The target is the mRNA interferase MazF from Alicyclobacillus.

Target sequence: MKMKHKIVLLPFPFDDLQSHKVRPALCLTEPISAHDHVVVAFISSQVPLHPLPTDIVLHAATDTFTLTGLKVSSVIRLHRMVSITTKIIRYELGHISDETRDLVASKLIQLFDIQHHLQ

Starting minibinder sequence: MSEEEIFREYMLYMALYRQLFIRLFKRNGLLDPDDDDLSDEQERIFIEIAQKLVKGSPEAKDIATRFLQSDFEDDEKLIDEFAKLFREAQQ

The two are predicted to dock like this:
């Protein structure tokens, strides 16, 4: 099954498999390595008043919001990425729209400061 | 290296460096053992230095690759090696 662009629930902290707390995250990659790791960016329901340039706000009023499986307006915090094993994924909530996929790609280029390597 | 390969490499190593950074901060008492959330200031410092390491430190990539290959095993030596490179990049 494809993982990239899916929104999933992970334990929080992500190294504590016994935690009752979960946090949504966006899968940024397909499984990488022999250990089936996926890079994810955490999602927060606490949308900041002044989002970072690399934040992506998912507004509940947007037509495609229901694709995400999220319940309230949220922010994808692209700077908060970690590599996790797919074995800790508790549940798949949904996925992001094509427009949001394009925005993620552009924001990652900005975050990594790699525009010159891509031209 | 293709555009996709560059993109994937940056994502992988930025994520691994963040995990090593979090472990270092927990070990030094700068984060609660039960917390993976860096403050906004800590995140900003991390991102600045981690970008330098991805662009210019084959040694940092080696440490991160060994960390990944061990399936994130807590290794005090790896954390010490990473801490040294991280401090050097701050200067």
């Amino acid at each position: 099954m494809k993982m990239k662009h899916k929104i999933v629930l992970l334990p929080f902290p992500f190294d504590d498999l016994q935690s009752h707390k979960v946090r949504p995250a966006l899968c940024l990659t397909e499984p990488i390595s022999a250990h089936d790791h996926v890079v994810v960016a955490f999602i927060s329901s606490q949308v900041p008043l002044h989002p970072l340039p690399t934040d992506i706000v998912l507004h509940a009023a947007t037509d495609t919001f229901t694709l995400t499986g999220l319940k309230v307006s949220s922010v994808i915090r692209l700077h908060r990425m970690v590599s996790i094993t797919t074995k800790i994924i508790r549940y798949e909530l949904g996925h992001i729209s094509d427009e949001t996929r394009d925005l993620v790609a552009s924001k990652l280029i900005q975050l990594f400061d790699i525009q010159h390597h891509l031209q | 290296m293709s555009e996709e390969e560059i993109f994937r490499e940056y994502m992988l190593y930025m994520a691994l460096y963040r995990q090593l950074f979090i472990r270092l901060f927990k070990r030094n008492g700068l984060l609660d053992p039960d917390d993976d959330d860096l403050s906004d200031e800590q995140e900003r410092i991390f991102i600045e230095i981690a970008q330098k390491l991805v662009k210019g430190s084959p040694e940092a990539k080696d440490i991160a690759t060994r960390f990944l290959q061990s399936d994130f095993e807590d290794d005090e030596k790896l954390i010490d090696e990473f801490a040294k490179l991280f401090r050097e990049a701050q200067q």

Every structure here was predicted, and each verdict on binding rests on a computed assessment of the interface rather than on measurement.

## Candidate 1

The first candidate was Q19->L + E43->N. Binder Q19 lay against the target's V82 and S83 and hydrogen-bonded to the S83 backbone, while binder E43 touched H79 and formed a salt bridge with R80.

Predicted binding was greatly reduced, and no reliable complex emerged. Leucine has no side-chain hydrogen bond to offer and asparagine has no charge, so either replacement could have been responsible.

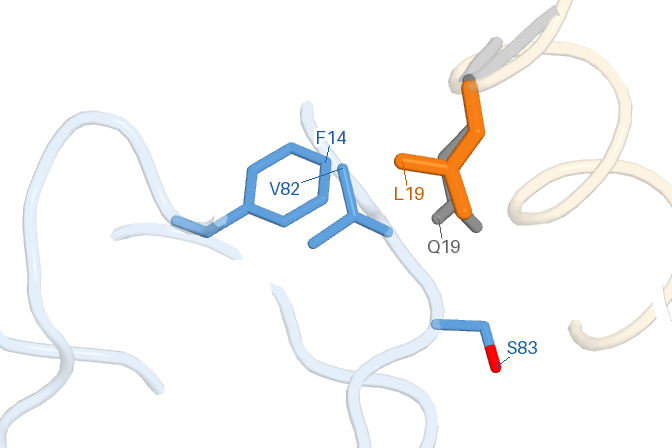
Q19->L, overlaid on the parent's pose near target F14, V82 and S83, with the old side chain gray, the new one orange and target residues blue. Only one of the repeated predictions is pictured each time, with dashes for its possible hydrogen bonds; some don't hold up in repeat predictions, and the text doesn't count them.

## Candidate 2

M11->Q replaced a methionine in the binder's first helix that rested on target L28, T29 and F112.

Predicted affinity was far lower, and the binder could not be placed with confidence. Glutamine is similar in length to methionine, but its amide needs hydrogen-bond partners that this largely nonpolar patch probably could not supply.

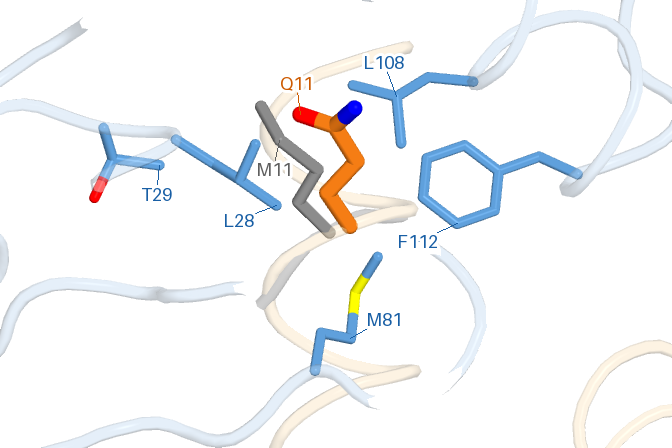
M11->Q, overlaid on the parent's pose near target L28, M81 and F112.

## Candidate 3

In R23->K + E43->K, the binder's R23 had only grazed target D15, whereas E43 had paired with target R80.

The predicted effect was strongly negative, with no dependable pose. Putting a positive charge beside a target arginine was the likelier problem, although the two replacements were not separated.

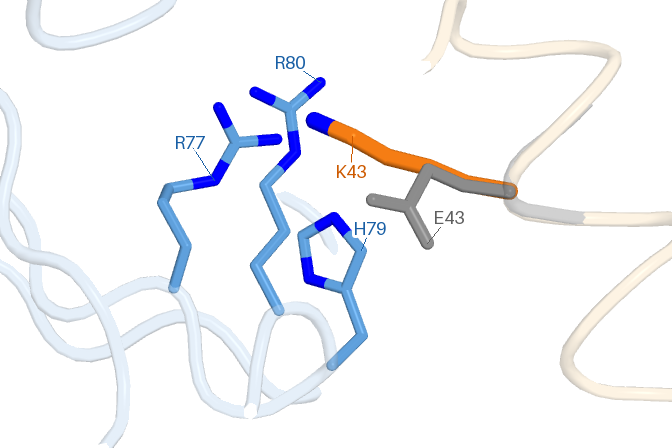
E43->K, overlaid on the parent's pose near target R77, H79 and R80.

## Candidate 4

R18->Q changed a binder arginine that lay against the target's R80, with the two positive charges close together.

Predicted binding was improved, and this became the parent sequence. Q18 hydrogen-bonded to target R80 and the H79 backbone, so a neutral amide had probably turned repulsion into attraction. Nearby, binder D37 lost its salt bridge to R80, while E43 gained one to target R77.

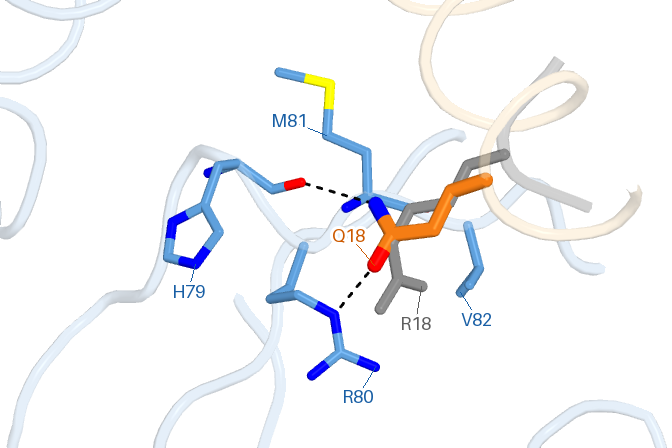
R18->Q beside target H79, R80 and M81.

## Candidate 5

E3->I altered a residue near the binder's N-terminus that touched target L118.

Predicted binding was essentially unchanged, and the parent sequence was kept. Isoleucine touched the same leucine, suggesting that extra hydrophobicity added little at this edge of the interface.

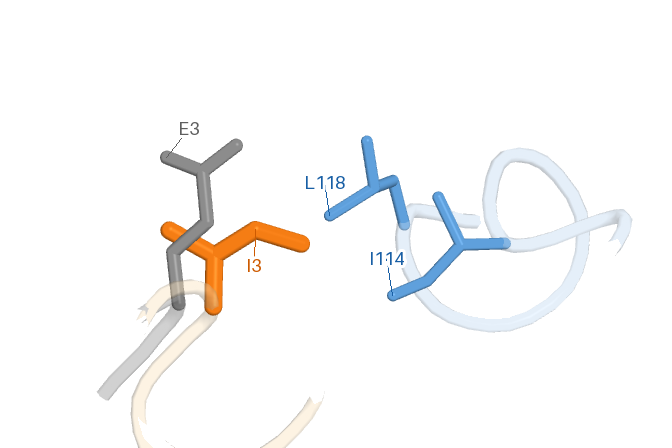
E3->I near target I114 and L118.

## Candidate 6

Next came E4->Y + L12->I. Binder E4 formed a salt bridge with target K4, and binder L12 leaned on target I32.

The pair was predicted to impair binding severely, leaving no trustworthy pose. Tyrosine removed a charge, and isoleucine, branched close to the backbone, may have fitted the helix or its neighbors less well. Their shares of the loss remained unknown.

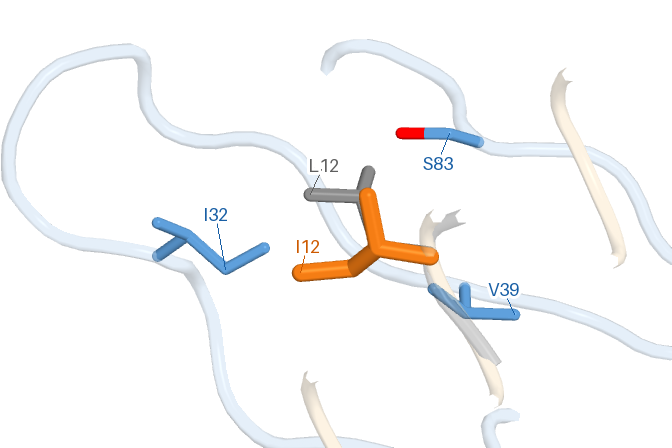
L12->I near target I32, V39 and S83.

## Candidate 7

E4->Q + Y10->Q replaced the binder's partner for target K4, along with a tyrosine that covered target F112 and I114.

Predicted affinity was lower. Q4 made no lasting contact, Q10 reached only F112, and binder Q18 lost its hydrogen bond to the target's H79 backbone. The missing charge, the smaller nonpolar surface or both could explain the decline.

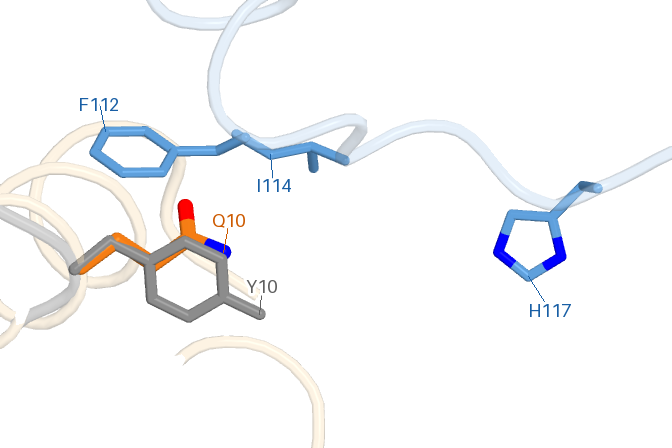
Y10->Q near target F112, I114 and H117.

## Candidate 8

The replacements here were Q18->K + K55->R. Binder Q18 hydrogen-bonded to target R80 and the H79 backbone, and binder K55 formed a salt bridge with target D113.

Predicted binding was sharply reduced, and the binder's position became uncertain. Lysine at 18 plausibly restored the repulsion with R80. Yet the starting design had held a pose with arginine there, so charge alone was an incomplete explanation, and K55->R may have contributed.

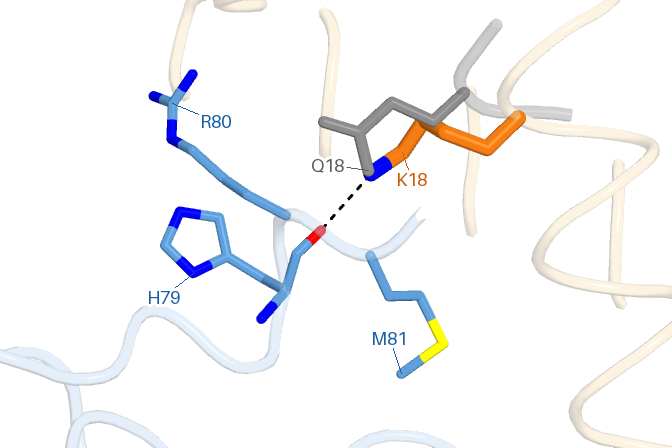
Q18->K beside target H79, R80 and M81.

## Candidate 9

M14->F exchanged a binder methionine that contacted target M81 and F112.

Predicted affinity was much higher, and the candidate became the parent sequence. The binder's F14 kept both contacts and also reached target H79 and L111. Its broad, rigid ring probably filled space that the slender methionine had left open.

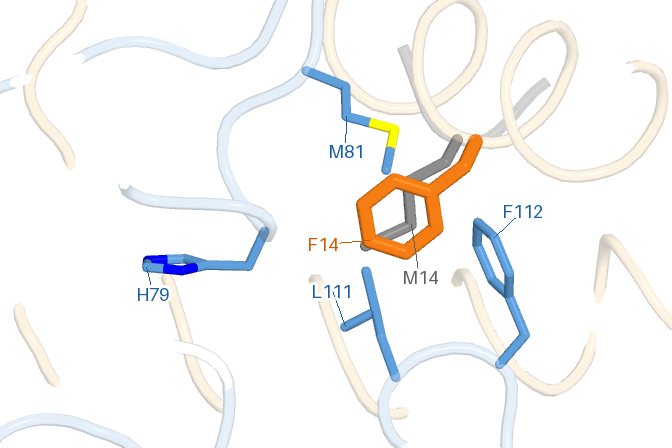
M14->F among target H79, M81, L111 and F112.

## Candidate 10

M11->Y changed the methionine one helical turn away, which now touched target L28, T29, M81 and F112.

The predicted effect was negative. Tyrosine added contacts with target V39 and L108 but lost L28, so touching more residues did not mean a better fit. Together with the earlier glutamine, this suggested a site suited to a flexible, nonpolar side chain.

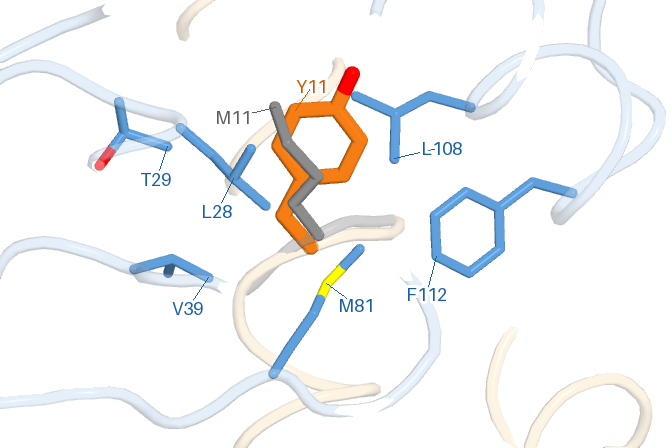
M11->Y among target L28, V39, L108 and F112.

## Candidate 11

E3->R reversed the charge of a binder residue that had no persistent target contact in this parent sequence.

Predicted affinity stayed about level, and the replacement was not kept. R3 touched target L118, while binder F7 lost contact with target L108. With acidic, nonpolar and basic residues all faring alike, position 3 appeared tolerant.

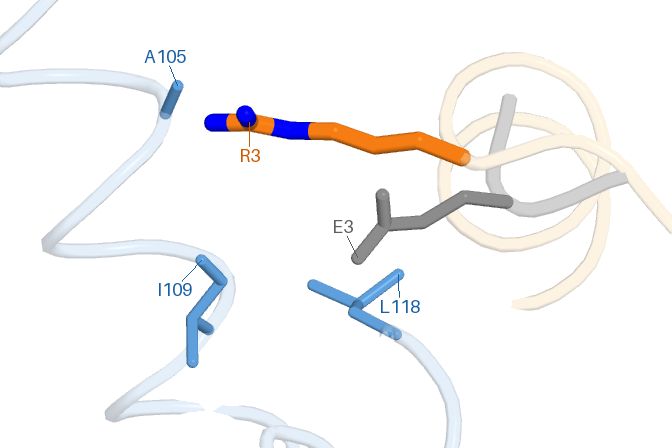
E3->R near target A105, I109 and L118.

## Candidate 12

F7->Y added a hydroxyl to a binder ring lying against target L108, I109, F112 and I114.

The predicted effect was roughly neutral, so the parent sequence stood. Y7 retained only I109 and F112, but binder M11 picked up L108, which may have compensated.

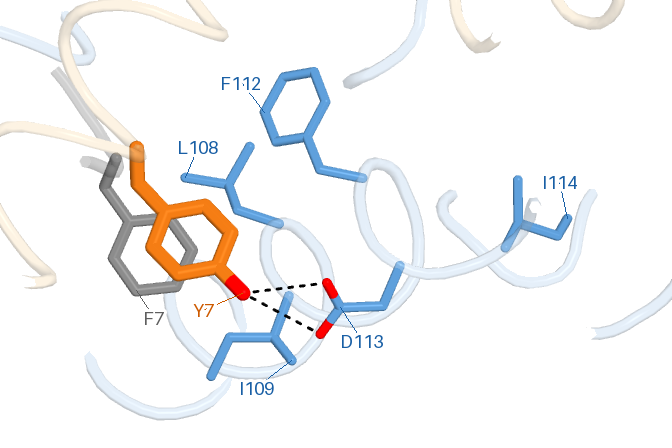
F7->Y near target L108, I109, F112 and I114.

## Candidate 13

E43->Q altered a glutamate in the binder's second helix that formed a salt bridge with target R77 and a hydrogen bond with H79.

Predicted binding was reduced. Q43 still touched H79 and hydrogen-bonded to its backbone, but the salt bridge was gone. Because glutamine nearly matches glutamate in shape, this pointed to the negative charge as the useful feature.

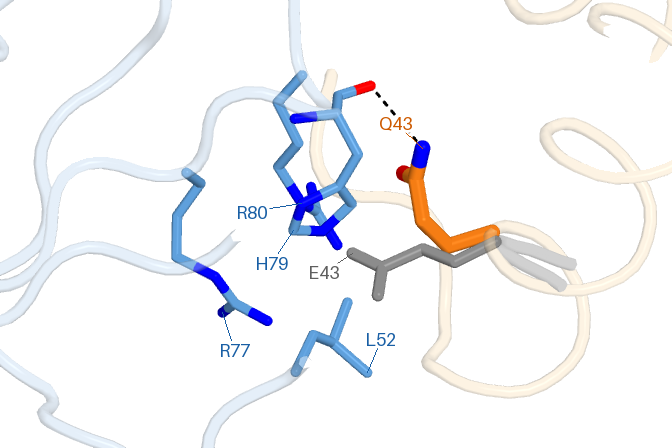
E43->Q beside target R77, H79 and R80.

## Candidate 14

D37->E + E43->Y changed two binder acids. D37, in a loop, paired with the target's R23, and E43 engaged target R77 and H79.

The combination was predicted to impair binding. E37 bridged both R23 and R80, and binder D40 also paired with R80. However, Y43 only rested on H79 and R80, and binder Q18 and D36 lost their hydrogen bonds to R80. The new salt bridges apparently did not offset these losses, though neither replacement was tested alone.

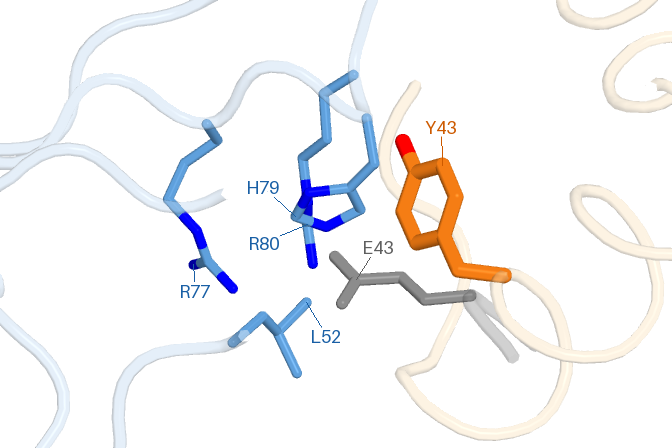
E43->Y beside target R77, H79 and R80.

## Candidate 15

In L16->Q + F72->L, binder L16 had just brushed target S83, and binder F72 had lain against target H37 and S83.

Predicted affinity was lower. Q16 gained a hydrogen bond to S83 and L72 kept both neighbors, while binder D71 gained a hydrogen bond to H37 and A15 lost touch with S83. These contacts did not clearly explain the result.

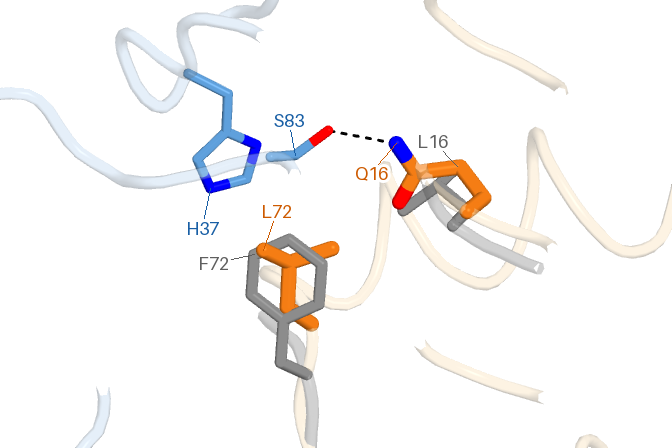
F72->L and L16->Q near target H37 and S83.

## Candidate 16

L68->F + F72->L paired the same replacement at 72 with one in the binder's third helix. L68 made only slight contact with target H37, while F72 touched H37 and S83.

The predicted effect was positive, and both replacements entered the parent sequence. F68 spread across target I32, S33 and H37, L72 kept only H37, and binder D71 hydrogen-bonded to that histidine. The ring at 68 may have covered new surface while the smaller residue at 72 made room, but neither could be credited separately.

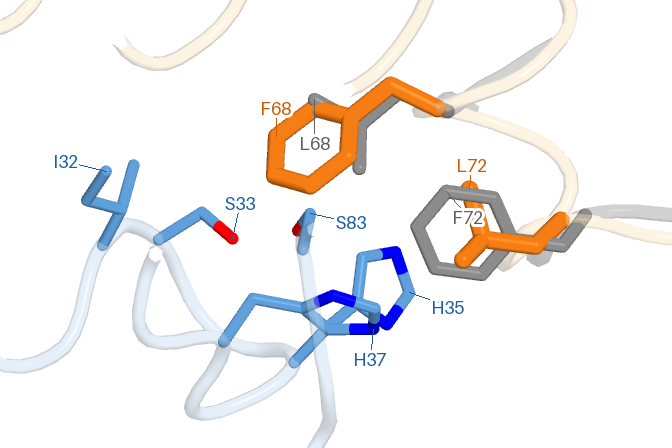
L68->F and F72->L near target I32, S33, H37 and S83.

## Candidate 17

R8->K + E43->K changed a binder arginine touching target I32 and the glutamate that now bridged both target R77 and R80 and hydrogen-bonded to H79.

Predicted binding was heavily reduced. K8 still touched I32, whereas K43 lost both salt bridges and brought a positive charge close to R77. The reversal at 43 was the probable cause, though a contribution from position 8 could not be excluded.

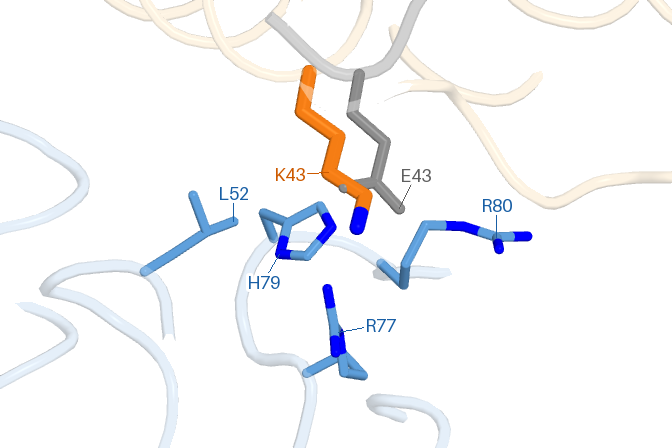
E43->K beside target R77, H79 and R80.

## Candidate 18

Q19->F replaced the binder glutamine that lay on target V82 and S83 and hydrogen-bonded to the S83 backbone.

Predicted affinity was far lower. Phenylalanine touched the same two residues but could not make the hydrogen bond. Like the earlier leucine, it probably left a backbone group on the target's strand without a polar partner.

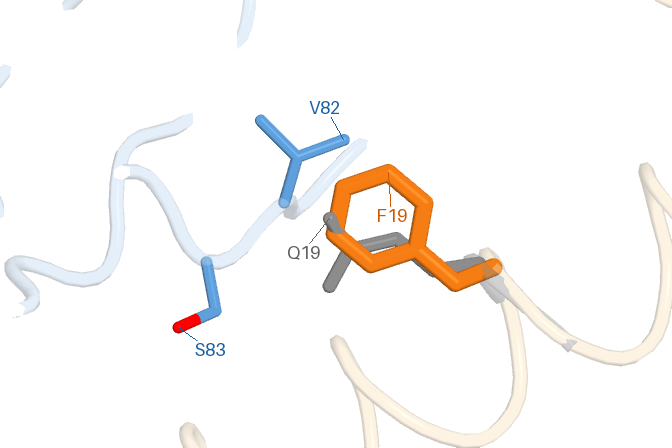
Q19->F against target V82 and S83.

## Candidate 19

E43->L put a nonpolar side chain in place of the binder glutamate engaging target R77, H79 and R80.

This was predicted to impair binding. L43 touched only H79, and binder D37 regained a salt bridge to R80, apparently without making up the difference. As with every replacement tried at 43, losing the negative charge offered a likely explanation.

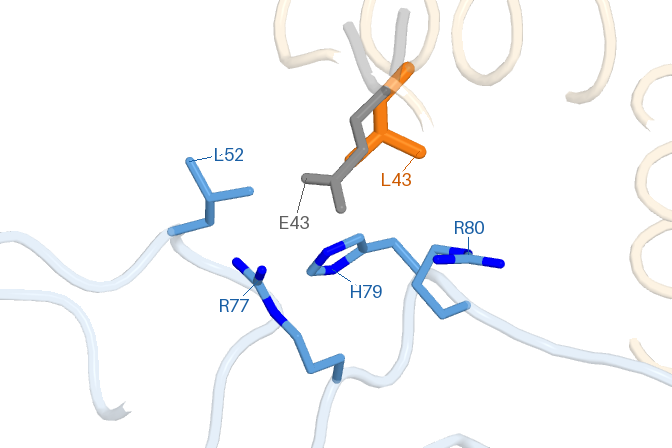
E43->L beside target R77, H79 and R80.

## What the predictions favored

The best design was candidate 16, carrying R18->Q + M14->F + L68->F + F72->L. Its modelled interface was confident, and its predicted binding was greatly improved over the start.

Final minibinder sequence: MSEEEIFREYMLYFALYQQLFIRLFKRNGLLDPDDDDLSDEQERIFIEIAQKLVKGSPEAKDIATRFFQSDLEDDEKLIDEFAKLFREAQQ

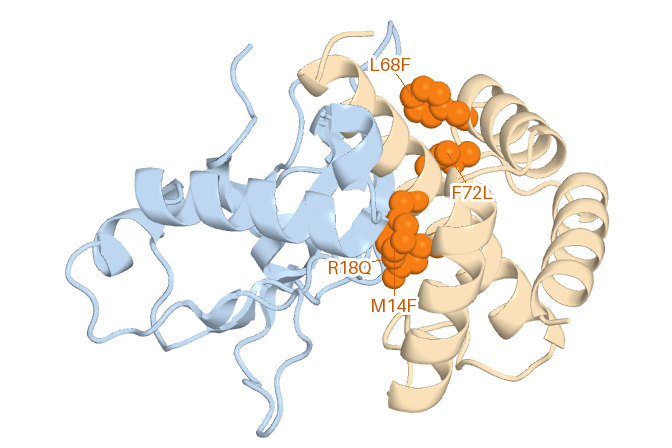
The final complex, with the target pale blue, the binder pale orange and side chains that differ from the start as orange spheres.

The predictions favored well-fitted nonpolar side chains along the binder's first helix, facing the target's surface around M81 and F112. Position 14 did best with phenylalanine, while 11 preferred methionine to either glutamine or tyrosine. Position 7 accepted both aromatic residues tried, and 3 was permissive. Keeping Y10 and L12 looked prudent, although both were changed only in pairs. Near target I32 and H37, phenylalanine at 68 with leucine at 72 was favored as a combination.

The target's basic patch at R77 and R80 called for glutamate at binder position 43 and a neutral, hydrogen-bonding glutamine at 18. The strand at target S83 favored another glutamine, at 19. The predictions argued against placing positive charge near those arginines, removing the acid at 43, or trading the backbone hydrogen bond at 19 for nonpolar bulk.